Mutations in an antibody Fv against an actinomycete homeodomain-like domain-containing protein

Target sequence: MAVMARDEIPELRDLRDEYDRARDALMAAIHKHLDAGESNARIARSVDWSREYVARIRKERDAERGDQGDAGAGARG

Starting Fv: VH: EVQLVQSGAEVKKPGESLNISCKASGYSFTNSFVAWVRQLPGKGLEWMGIIDPGNSNTRYSPSFQGQVTISADKSISTAYLQWRSLKASDSAVYYCARTWFSISWSSLWGRGTLVTVSS VL: QSVLTQPPSVSGAPGQRVTISCAGSSSNIGGGYLVYWYQQLPGTAPKLLIYGNSYRYSGVPDRFSGSKSGTSASLAITGLQAEDEADYYCQSAESSGGTTSVFGTGTKVTVL

Predicted starting complex, target first:
Amino acid sequence: MAVMARDEIPELRDLRDEYDRARDALMAAIHKHLDAGESNARIARSVDWSREYVARIRKERDAERGDQGDAGAGARG
Amino acid sequence: EVQLVQSGAEVKKPGESLNISCKASGYSFTNSFVAWVRQLPGKGLEWMGIIDPGNSNTRYSPSFQGQVTISADKSISTAYLQWRSLKASDSAVYYCARTWFSISWSSLWGRGTLVTVSS
Amino acid sequence: QSVLTQPPSVSGAPGQRVTISCAGSSSNIGGGYLVYWYQQLPGTAPKLLIYGNSYRYSGVPDRFSGSKSGTSASLAITGLQAEDEADYYCQSAESSGGTTSVFGTGTKVTVL
């Protein structure tokens, strides 16, 4: 009846599942605050990530959504 | 433009191998994950597995473990779904999709690759 | 191996409200994992509607709303319009046998 095991350590798998769940929730909440117009700096401070990394998340999110209106702002690449 | 471009439709016979591709452009390929999703004719979506292109770590749905191989080539921003030996039951549309992490939502999808396996 | 169970179909007249349930278990939705919703129009790839249980994706009208309670989730469409006729799927992570993801069984929405 059991699915074939992946030869994993149960304690480590359990902790990684908690980590993955929290990380997914964090990213979803970050995107909600990006949608609400929150600054990259305030988001970065709130999650102890770099401002550059948050800016990269925003840039990729905007590009996925087809935001055509900010081409001049993103010219630096 | 941000997009996932999938390879073209395939018509194959049972027992043949197949490698279909999903090329990413417009975003950082190694900072995201690529998932593969099967849709059998007239049926729903089935999550097959996922790859982290940065380190090639993969995880498969139990239903697909050992049935397909997911891989990536980060030098050309491309993920792959591979069969060693196709079955007629593999006839489906296969989508690739980008996610932020292994269990995150998928906001960017390829258009799908139709695979037809018949004798 | 878990399945997120959705009704096969729901229908409503234009302007009405329909809801789509997504029944999970303690190994997915009930384990604290988020729920996402997708719309699939005929012949097209799925499109994200809702992420993080209730956050609408960019460009999604506010007549779409998602919620989660216990082991289940729900998508509501108010002010039903003809263009809402499509297939809808929920998705969540699944922790049994390692962390993977699962889609719901899918619901066809018909506008009468």

The site is helical. Target Met27, Ala28, His31 and Ile57 form a largely nonpolar patch that meets heavy-chain CDR-H3. To one side lie the acidic Asp17, Asp20 and Asp24, interspersed with arginines, and to the other lie Glu60 and Glu64.

All structures and binding effects here are computed, and none has been measured. Numbering is sequential along each chain, and residues without a heavy-chain or light-chain label belong to the target. Each trial modifies the reference, the best design so far, which is initially the starting Fv.

Trial 1. The light-chain Y57D+T99W mutations are predicted to compromise affinity severely. Originally, light-chain Thr99 hydrogen-bonds to Arg13 and Asp17, while light-chain Tyr57 grazes Glu64 and Arg65. The variant cannot be placed reliably on the target, so there are no new contacts to explain the loss. The reference stands.

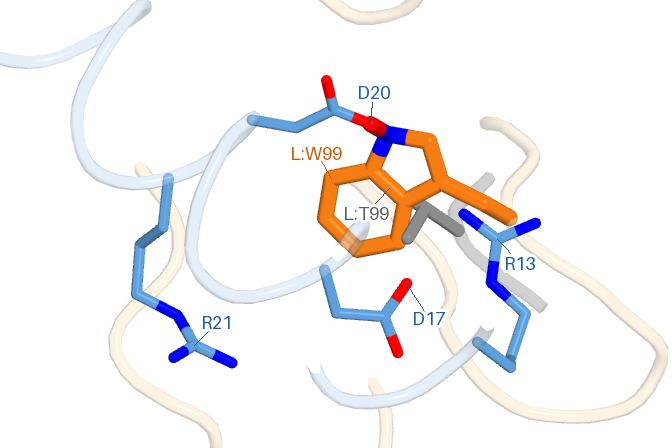
Light-chain T99W near Arg13, Asp17, Asp20 and Arg21, with the old side chain gray, the new one orange and target residues blue. Throughout, dashed lines are the polar contacts of just the one model drawn; a bond that most other predictions lack is treated as absent in the text.

Trial 2. The heavy-chain R98K + light-chain T99N variant is predicted to bind better and becomes the reference. Light-chain Asn99 gives up the threonine's bond to Arg13 but lies against Asp17, hydrogen-bonding to its backbone and to Asp20. Heavy-chain Lys98 keeps the arginine's salt bridge to Glu64 and loses the one to Glu60. A neutral amide plausibly suits the Asp17 and Asp20 pair, though either mutation could supply the gain.

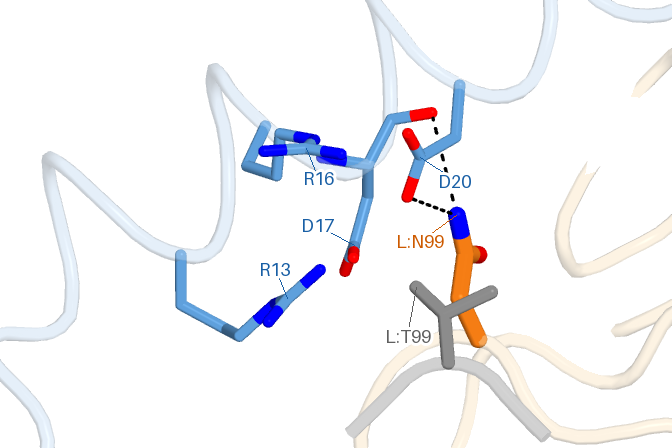
Light-chain T99N with Arg13, Arg16, Asp17 and Asp20.

Trial 3. The modeled outcome of heavy-chain T58Q+W100Y is a loss, and both are discarded. Heavy-chain Trp100 in CDR-H3 spans Met27, His31, Ile57, Glu60 and Arg61, whereas tyrosine retains only His31. In CDR-H2, heavy-chain Gln58 adds just a faint contact with Arg6. The smaller ring probably cannot cover the surface that the indole does.

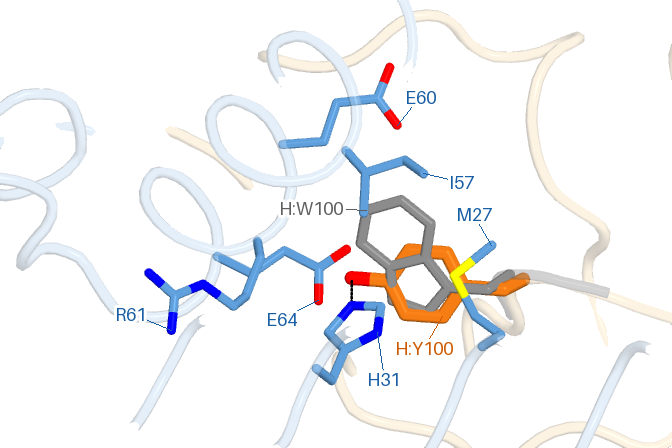
Heavy-chain W100Y with Met27, His31, Ile57, Glu60, Arg61 and Glu64.

Trial 4. The heavy-chain F101L + light-chain Y57L change is predicted to help binding, and both mutations enter the reference. Heavy-chain Leu101 rests against Arg23 and Met27 as phenylalanine did, so a ring appears unnecessary there. In CDR-L2, light-chain Leu57 makes firmer contact with Arg65 than tyrosine did, while neighboring light-chain Ser58 loses it. These modest shifts do not clearly explain the gain.

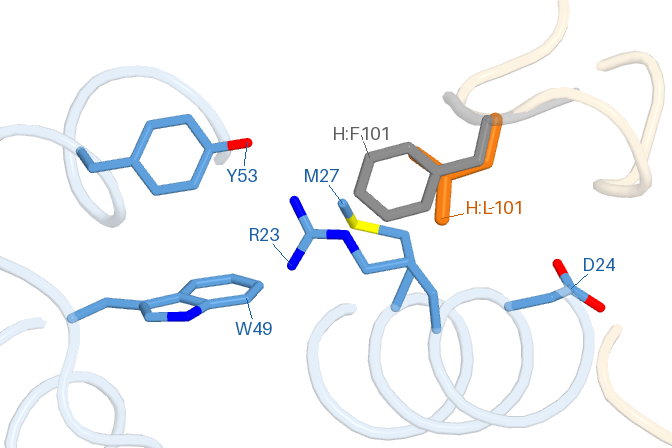
Heavy-chain F101L with Arg23, Asp24, Met27, Trp49 and Tyr53.

Trial 5. The light-chain G32E+N99D mutations sharply compromise predicted affinity and are not kept. Light-chain Asp99 forms a salt bridge with Arg13, but it loses the asparagine's hydrogen bonds to Asp17 and brings negative charge beside Asp17 and Asp20. Light-chain Glu32, like the glycine before it, only brushes Arg21. Repulsion from the aspartates likely outweighs the new bridge.

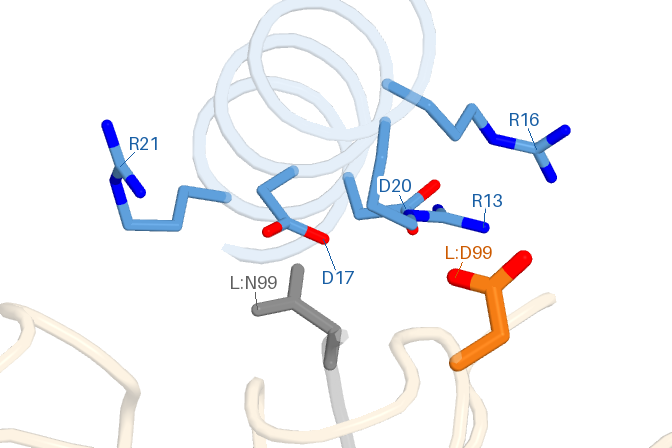
Light-chain N99D with Arg13, Arg16, Asp17, Asp20 and Arg21.

Trial 6. The heavy-chain S102W+L108K variant is expected to bind better and replaces the reference. Heavy-chain Trp102 skims Arg16 and Asp20, where serine skimmed only Asp20, and heavy-chain Lys108 has less contact with Glu64 than leucine had. Elsewhere, heavy-chain Val2 gains a backbone hydrogen bond with Ala63, heavy-chain Asn31 settles against Glu60, and heavy-chain Arg59 loses its bridge to Glu8. The benefit may come from this repositioning or from positive charge near Glu64, since direct contacts do not account for it.

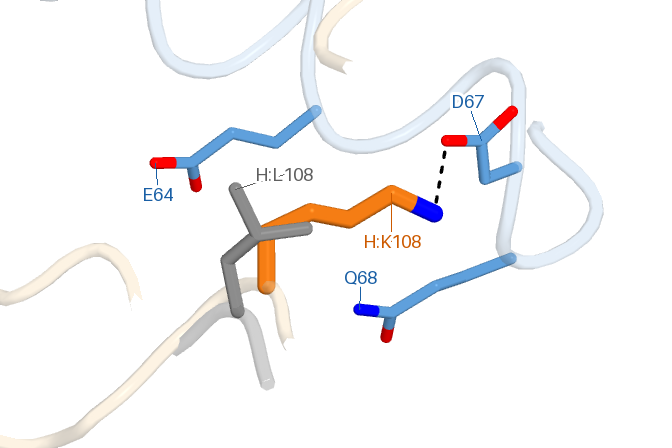
Heavy-chain L108K with Glu64, Asp67 and Gln68.

Trial 7. The computed outcome of heavy-chain N31E + light-chain Y51S is a large loss, leaving the reference unchanged. Light-chain Tyr51, a framework residue, covers Ala28 and His31 and hydrogen-bonds to Asp35 and the backbone of His31 and Lys32. Serine keeps none of these contacts. Heavy-chain Asn31 hydrogen-bonds to both Arg56 and Glu60, whereas glutamate pairs with Arg56 but confronts the negative charge of Glu60. Lost coverage and repulsion may both contribute.

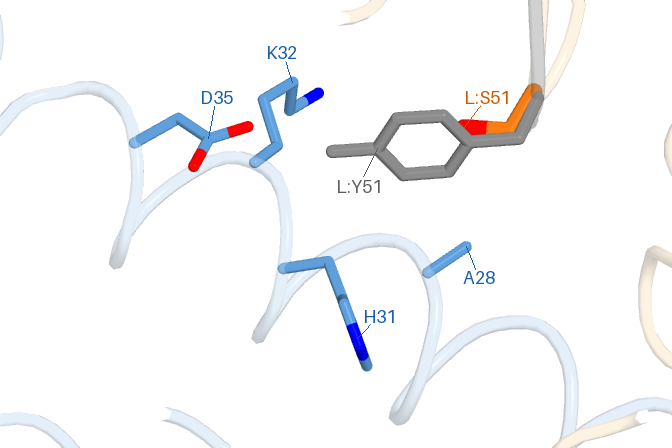
Light-chain Y51S with Ala28, His31, Lys32 and Asp35.

Trial 8. The heavy-chain W105F + light-chain G98I change hurts predicted binding and is dropped. Heavy-chain Phe105 keeps Ala28 and His31 but no longer reaches Met27, suggesting that this patch needs the larger ring. In CDR-L3, light-chain Ile98 leans on Arg13, which glycine only grazed, while adjacent light-chain Gly97 loses its backbone hydrogen bond to Arg6.

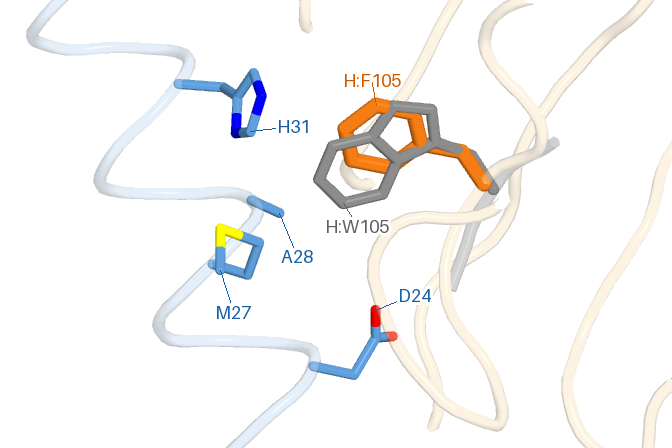
Heavy-chain W105F with Asp24, Met27, Ala28 and His31.

Trial 9. The light-chain G31R+Y51W mutations leave predicted affinity about the same, and the reference stays. Light-chain Trp51 covers Ala28, His31 and Lys32 and bonds to the Ala28 backbone, but lacks the tyrosine's hydrogen bonds. Light-chain Arg31 adds salt bridges to Asp17 and Glu18 where glycine offered little, while light-chain Tyr33 loses its bond to Arg21. Gains and losses may cancel. Unlike serine, another large aromatic seems tolerable at light-chain position 51.

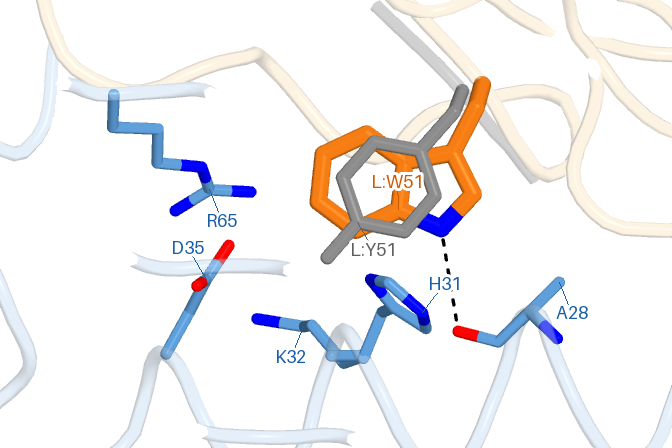
Light-chain Y51W with Ala28, His31, Lys32, Asp35 and Arg65.

Trial 10. The heavy-chain Y27V+W102K variant is predicted to bind worse and is set aside. Heavy-chain Lys102 turns the tryptophan's light contact with Asp20 into a salt bridge, but sits near the positive Arg13 and Arg16. In CDR-H1, valine loses the slight contact of heavy-chain Tyr27 with Glu60, and nearby heavy-chain Asn31 also releases Glu60. Either charge repulsion or a disturbed loop could be responsible.

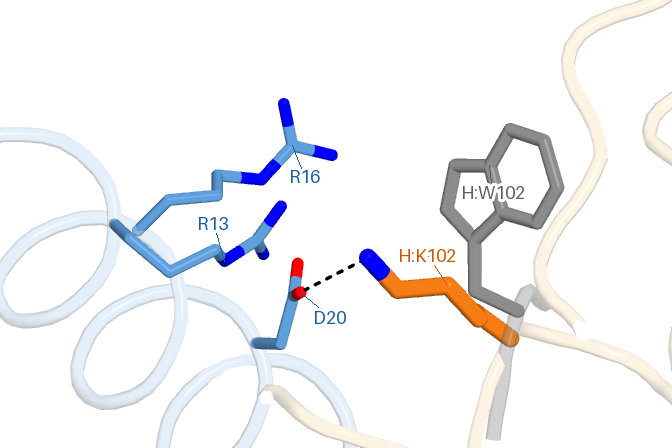
Heavy-chain W102K with Arg13, Arg16 and Asp20.

Trial 11. The modeled outcome of heavy-chain S28Q + light-chain G97Y is essentially no change, so neither is adopted. Heavy-chain Gln28 loses the serine's marginal contact with Glu60, and light-chain Tyr97 trades the glycine's backbone bond to Arg6 for a glancing touch. Heavy-chain Ser32 and heavy-chain Lys98 engage Glu60, perhaps compensating. Both mutated positions appear peripheral.

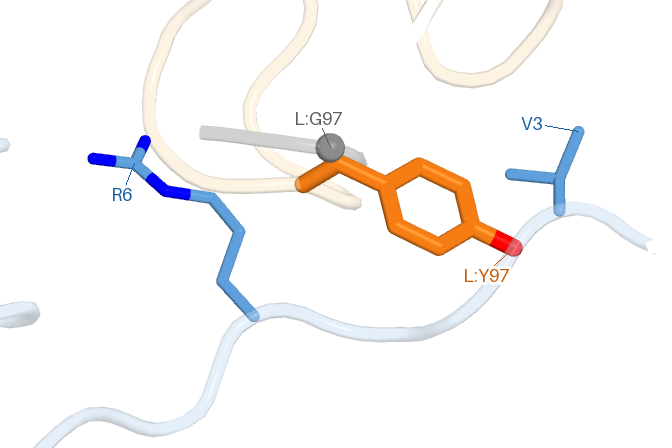
Light-chain G97Y with Val3 and Arg6.

Trial 12. The heavy-chain I103T+W105F change is predicted to hurt binding badly and is not retained. Heavy-chain Phe105 again misses Met27. Heavy-chain Ile103 lies against Asp20 and Asp24, whereas threonine leaves Asp20 and hydrogen-bonds to Asp24, which loses its bonds to heavy-chain Ser104 and light-chain Tyr36. The loss exceeds that in trial 8, suggesting that the isoleucine helps hold this network together, although the accompanying mutations differ.

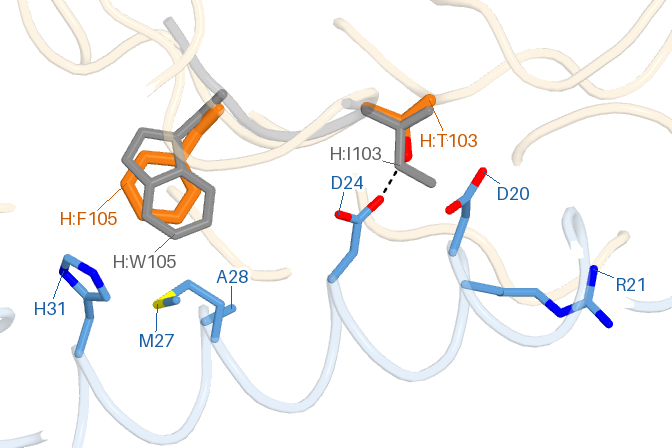
Heavy-chain I103T+W105F with Asp20, Arg21, Asp24, Met27, Ala28 and His31.

Trial 13. The light-chain L34V+N99D mutations greatly compromise computed affinity, and the reference holds. Light-chain Leu34 in CDR-L1 touches Asp24 and Ala25, but the shorter valine reaches only Ala25. Light-chain Asp99 again exchanges hydrogen bonds for an unfavorable approach to Asp17 and Asp20, this time without a bridge to Arg13. The shared large loss with trial 5 implicates the aspartate, though it is never tested alone.

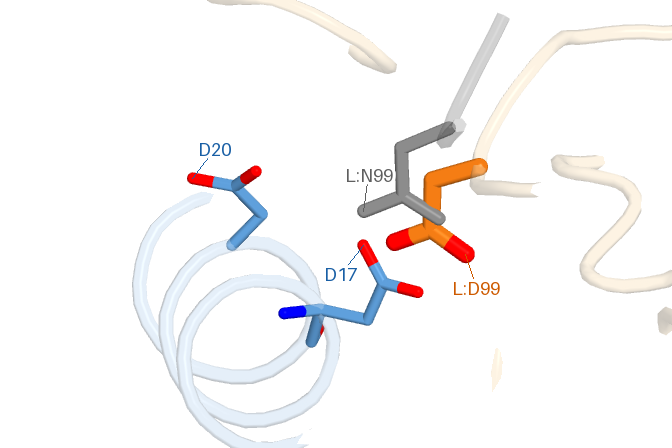
Light-chain N99D with Asp17 and Asp20.

Trial 14. The heavy-chain K98R + light-chain Y55D variant is expected to bind worse and is discarded. Restoring heavy-chain Arg98 recovers the Glu60 salt bridge alongside that to Glu64, but heavy-chain Trp100 loses its hold on Glu64. In CDR-L2, light-chain Asp55 keeps the tyrosine's contact with Lys32 and gives up Ala28. The extra bridge apparently fails to offset the lost aromatic contacts.

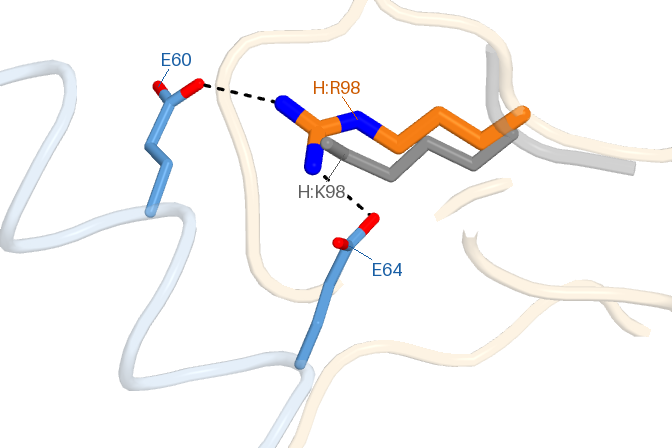
Heavy-chain K98R with Glu60 and Glu64.

Trial 15. The predicted outcome of heavy-chain I103K + light-chain G98E is a large loss, so the reference remains. Despite its complementary charge, heavy-chain Lys103 forms no salt bridge with the aspartates that isoleucine lay against, and only grazes Asp24. Heavy-chain Ser104 again loses its bond to Asp24. Light-chain Glu98 lacks even the glycine's faint contacts. Together with trial 12, this suggests that nonpolar shape matters more than polarity at heavy-chain position 103.

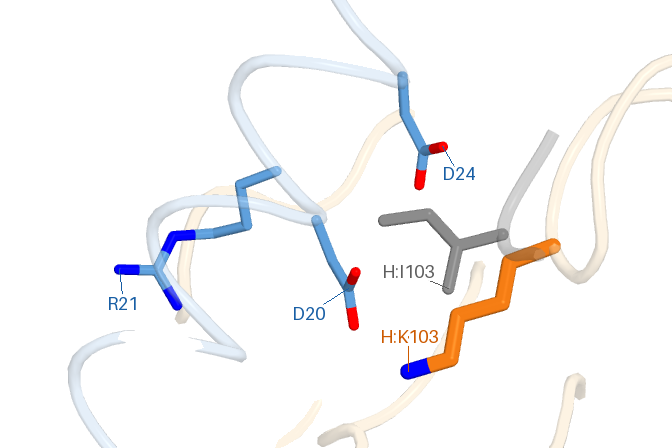
Heavy-chain I103K with Asp20, Arg21 and Asp24.

Trial 16. The light-chain Y33R+L34S change hurts modeled binding and is not carried forward. Light-chain Tyr33 lies along Arg21 and hydrogen-bonds to it, whereas arginine only brushes Arg21 and Asp17. Light-chain Ser34 replaces the leucine's contacts with Asp24 and Ala25 by a hydrogen bond to Asp24, while heavy-chain Ser104 loses its own. As in trial 12, a new polar partner for Asp24 seems to displace an existing one.

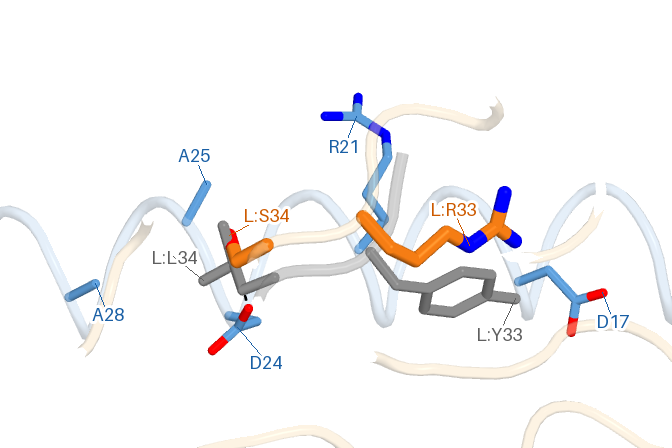
Light-chain Y33R+L34S with Asp17, Arg21, Asp24, Ala25 and Ala28.

The best design is the trial 6 variant, which carries heavy-chain R98K+F101L+S102W+L108K and light-chain Y57L+T99N. Its interface is modeled with confidence, and it is predicted to bind far better than the starting Fv.

Final Fv: VH: EVQLVQSGAEVKKPGESLNISCKASGYSFTNSFVAWVRQLPGKGLEWMGIIDPGNSNTRYSPSFQGQVTISADKSISTAYLQWRSLKASDSAVYYCAKTWLWISWSSKWGRGTLVTVSS VL: QSVLTQPPSVSGAPGQRVTISCAGSSSNIGGGYLVYWYQQLPGTAPKLLIYGNSYRLSGVPDRFSGSKSGTSASLAITGLQAEDEADYYCQSAESSGGNTSVFGTGTKVTVL

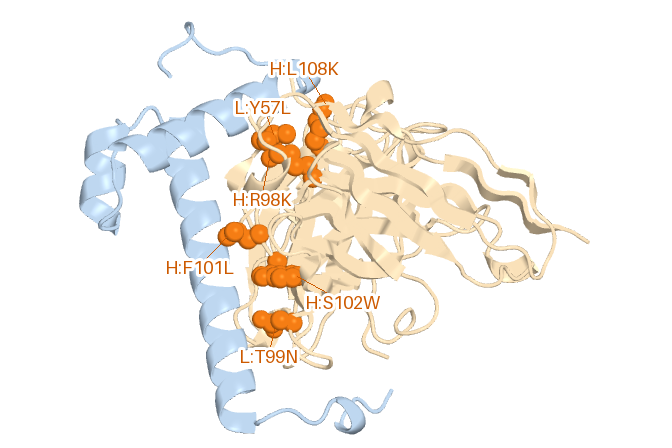
The final complex, with the target pale blue, the binder pale orange and side chains that differ from the start as orange spheres.

Because the mutations come in pairs, preferences at single positions are inferences. The predictions favor broad coverage of the patch around Met27, Ala28 and His31: tryptophan at heavy-chain 100 and 105, a hydrophobic residue such as leucine at heavy-chain 101, and large aromatics at light-chain 51 and 55. Around Asp24, they favor isoleucine at heavy-chain 103 and leucine at light-chain 34, with hydrogen bonds supplied by heavy-chain Ser104 and light-chain Tyr36. Light-chain Tyr33 suits the neighboring Arg21.

Where the target mixes positive and negative charges, the predictions favor neutral amides: light-chain Asn99 at Asp17 and Asp20, and heavy-chain Asn31 at Arg56 and Glu60. Lysines at heavy-chain 98 and 108 fit the acidic region around Glu64. The changes to avoid are shrinking the central aromatics, making the nonpolar residues beside Asp24 polar, and adding a salt bridge that also brings like charges together.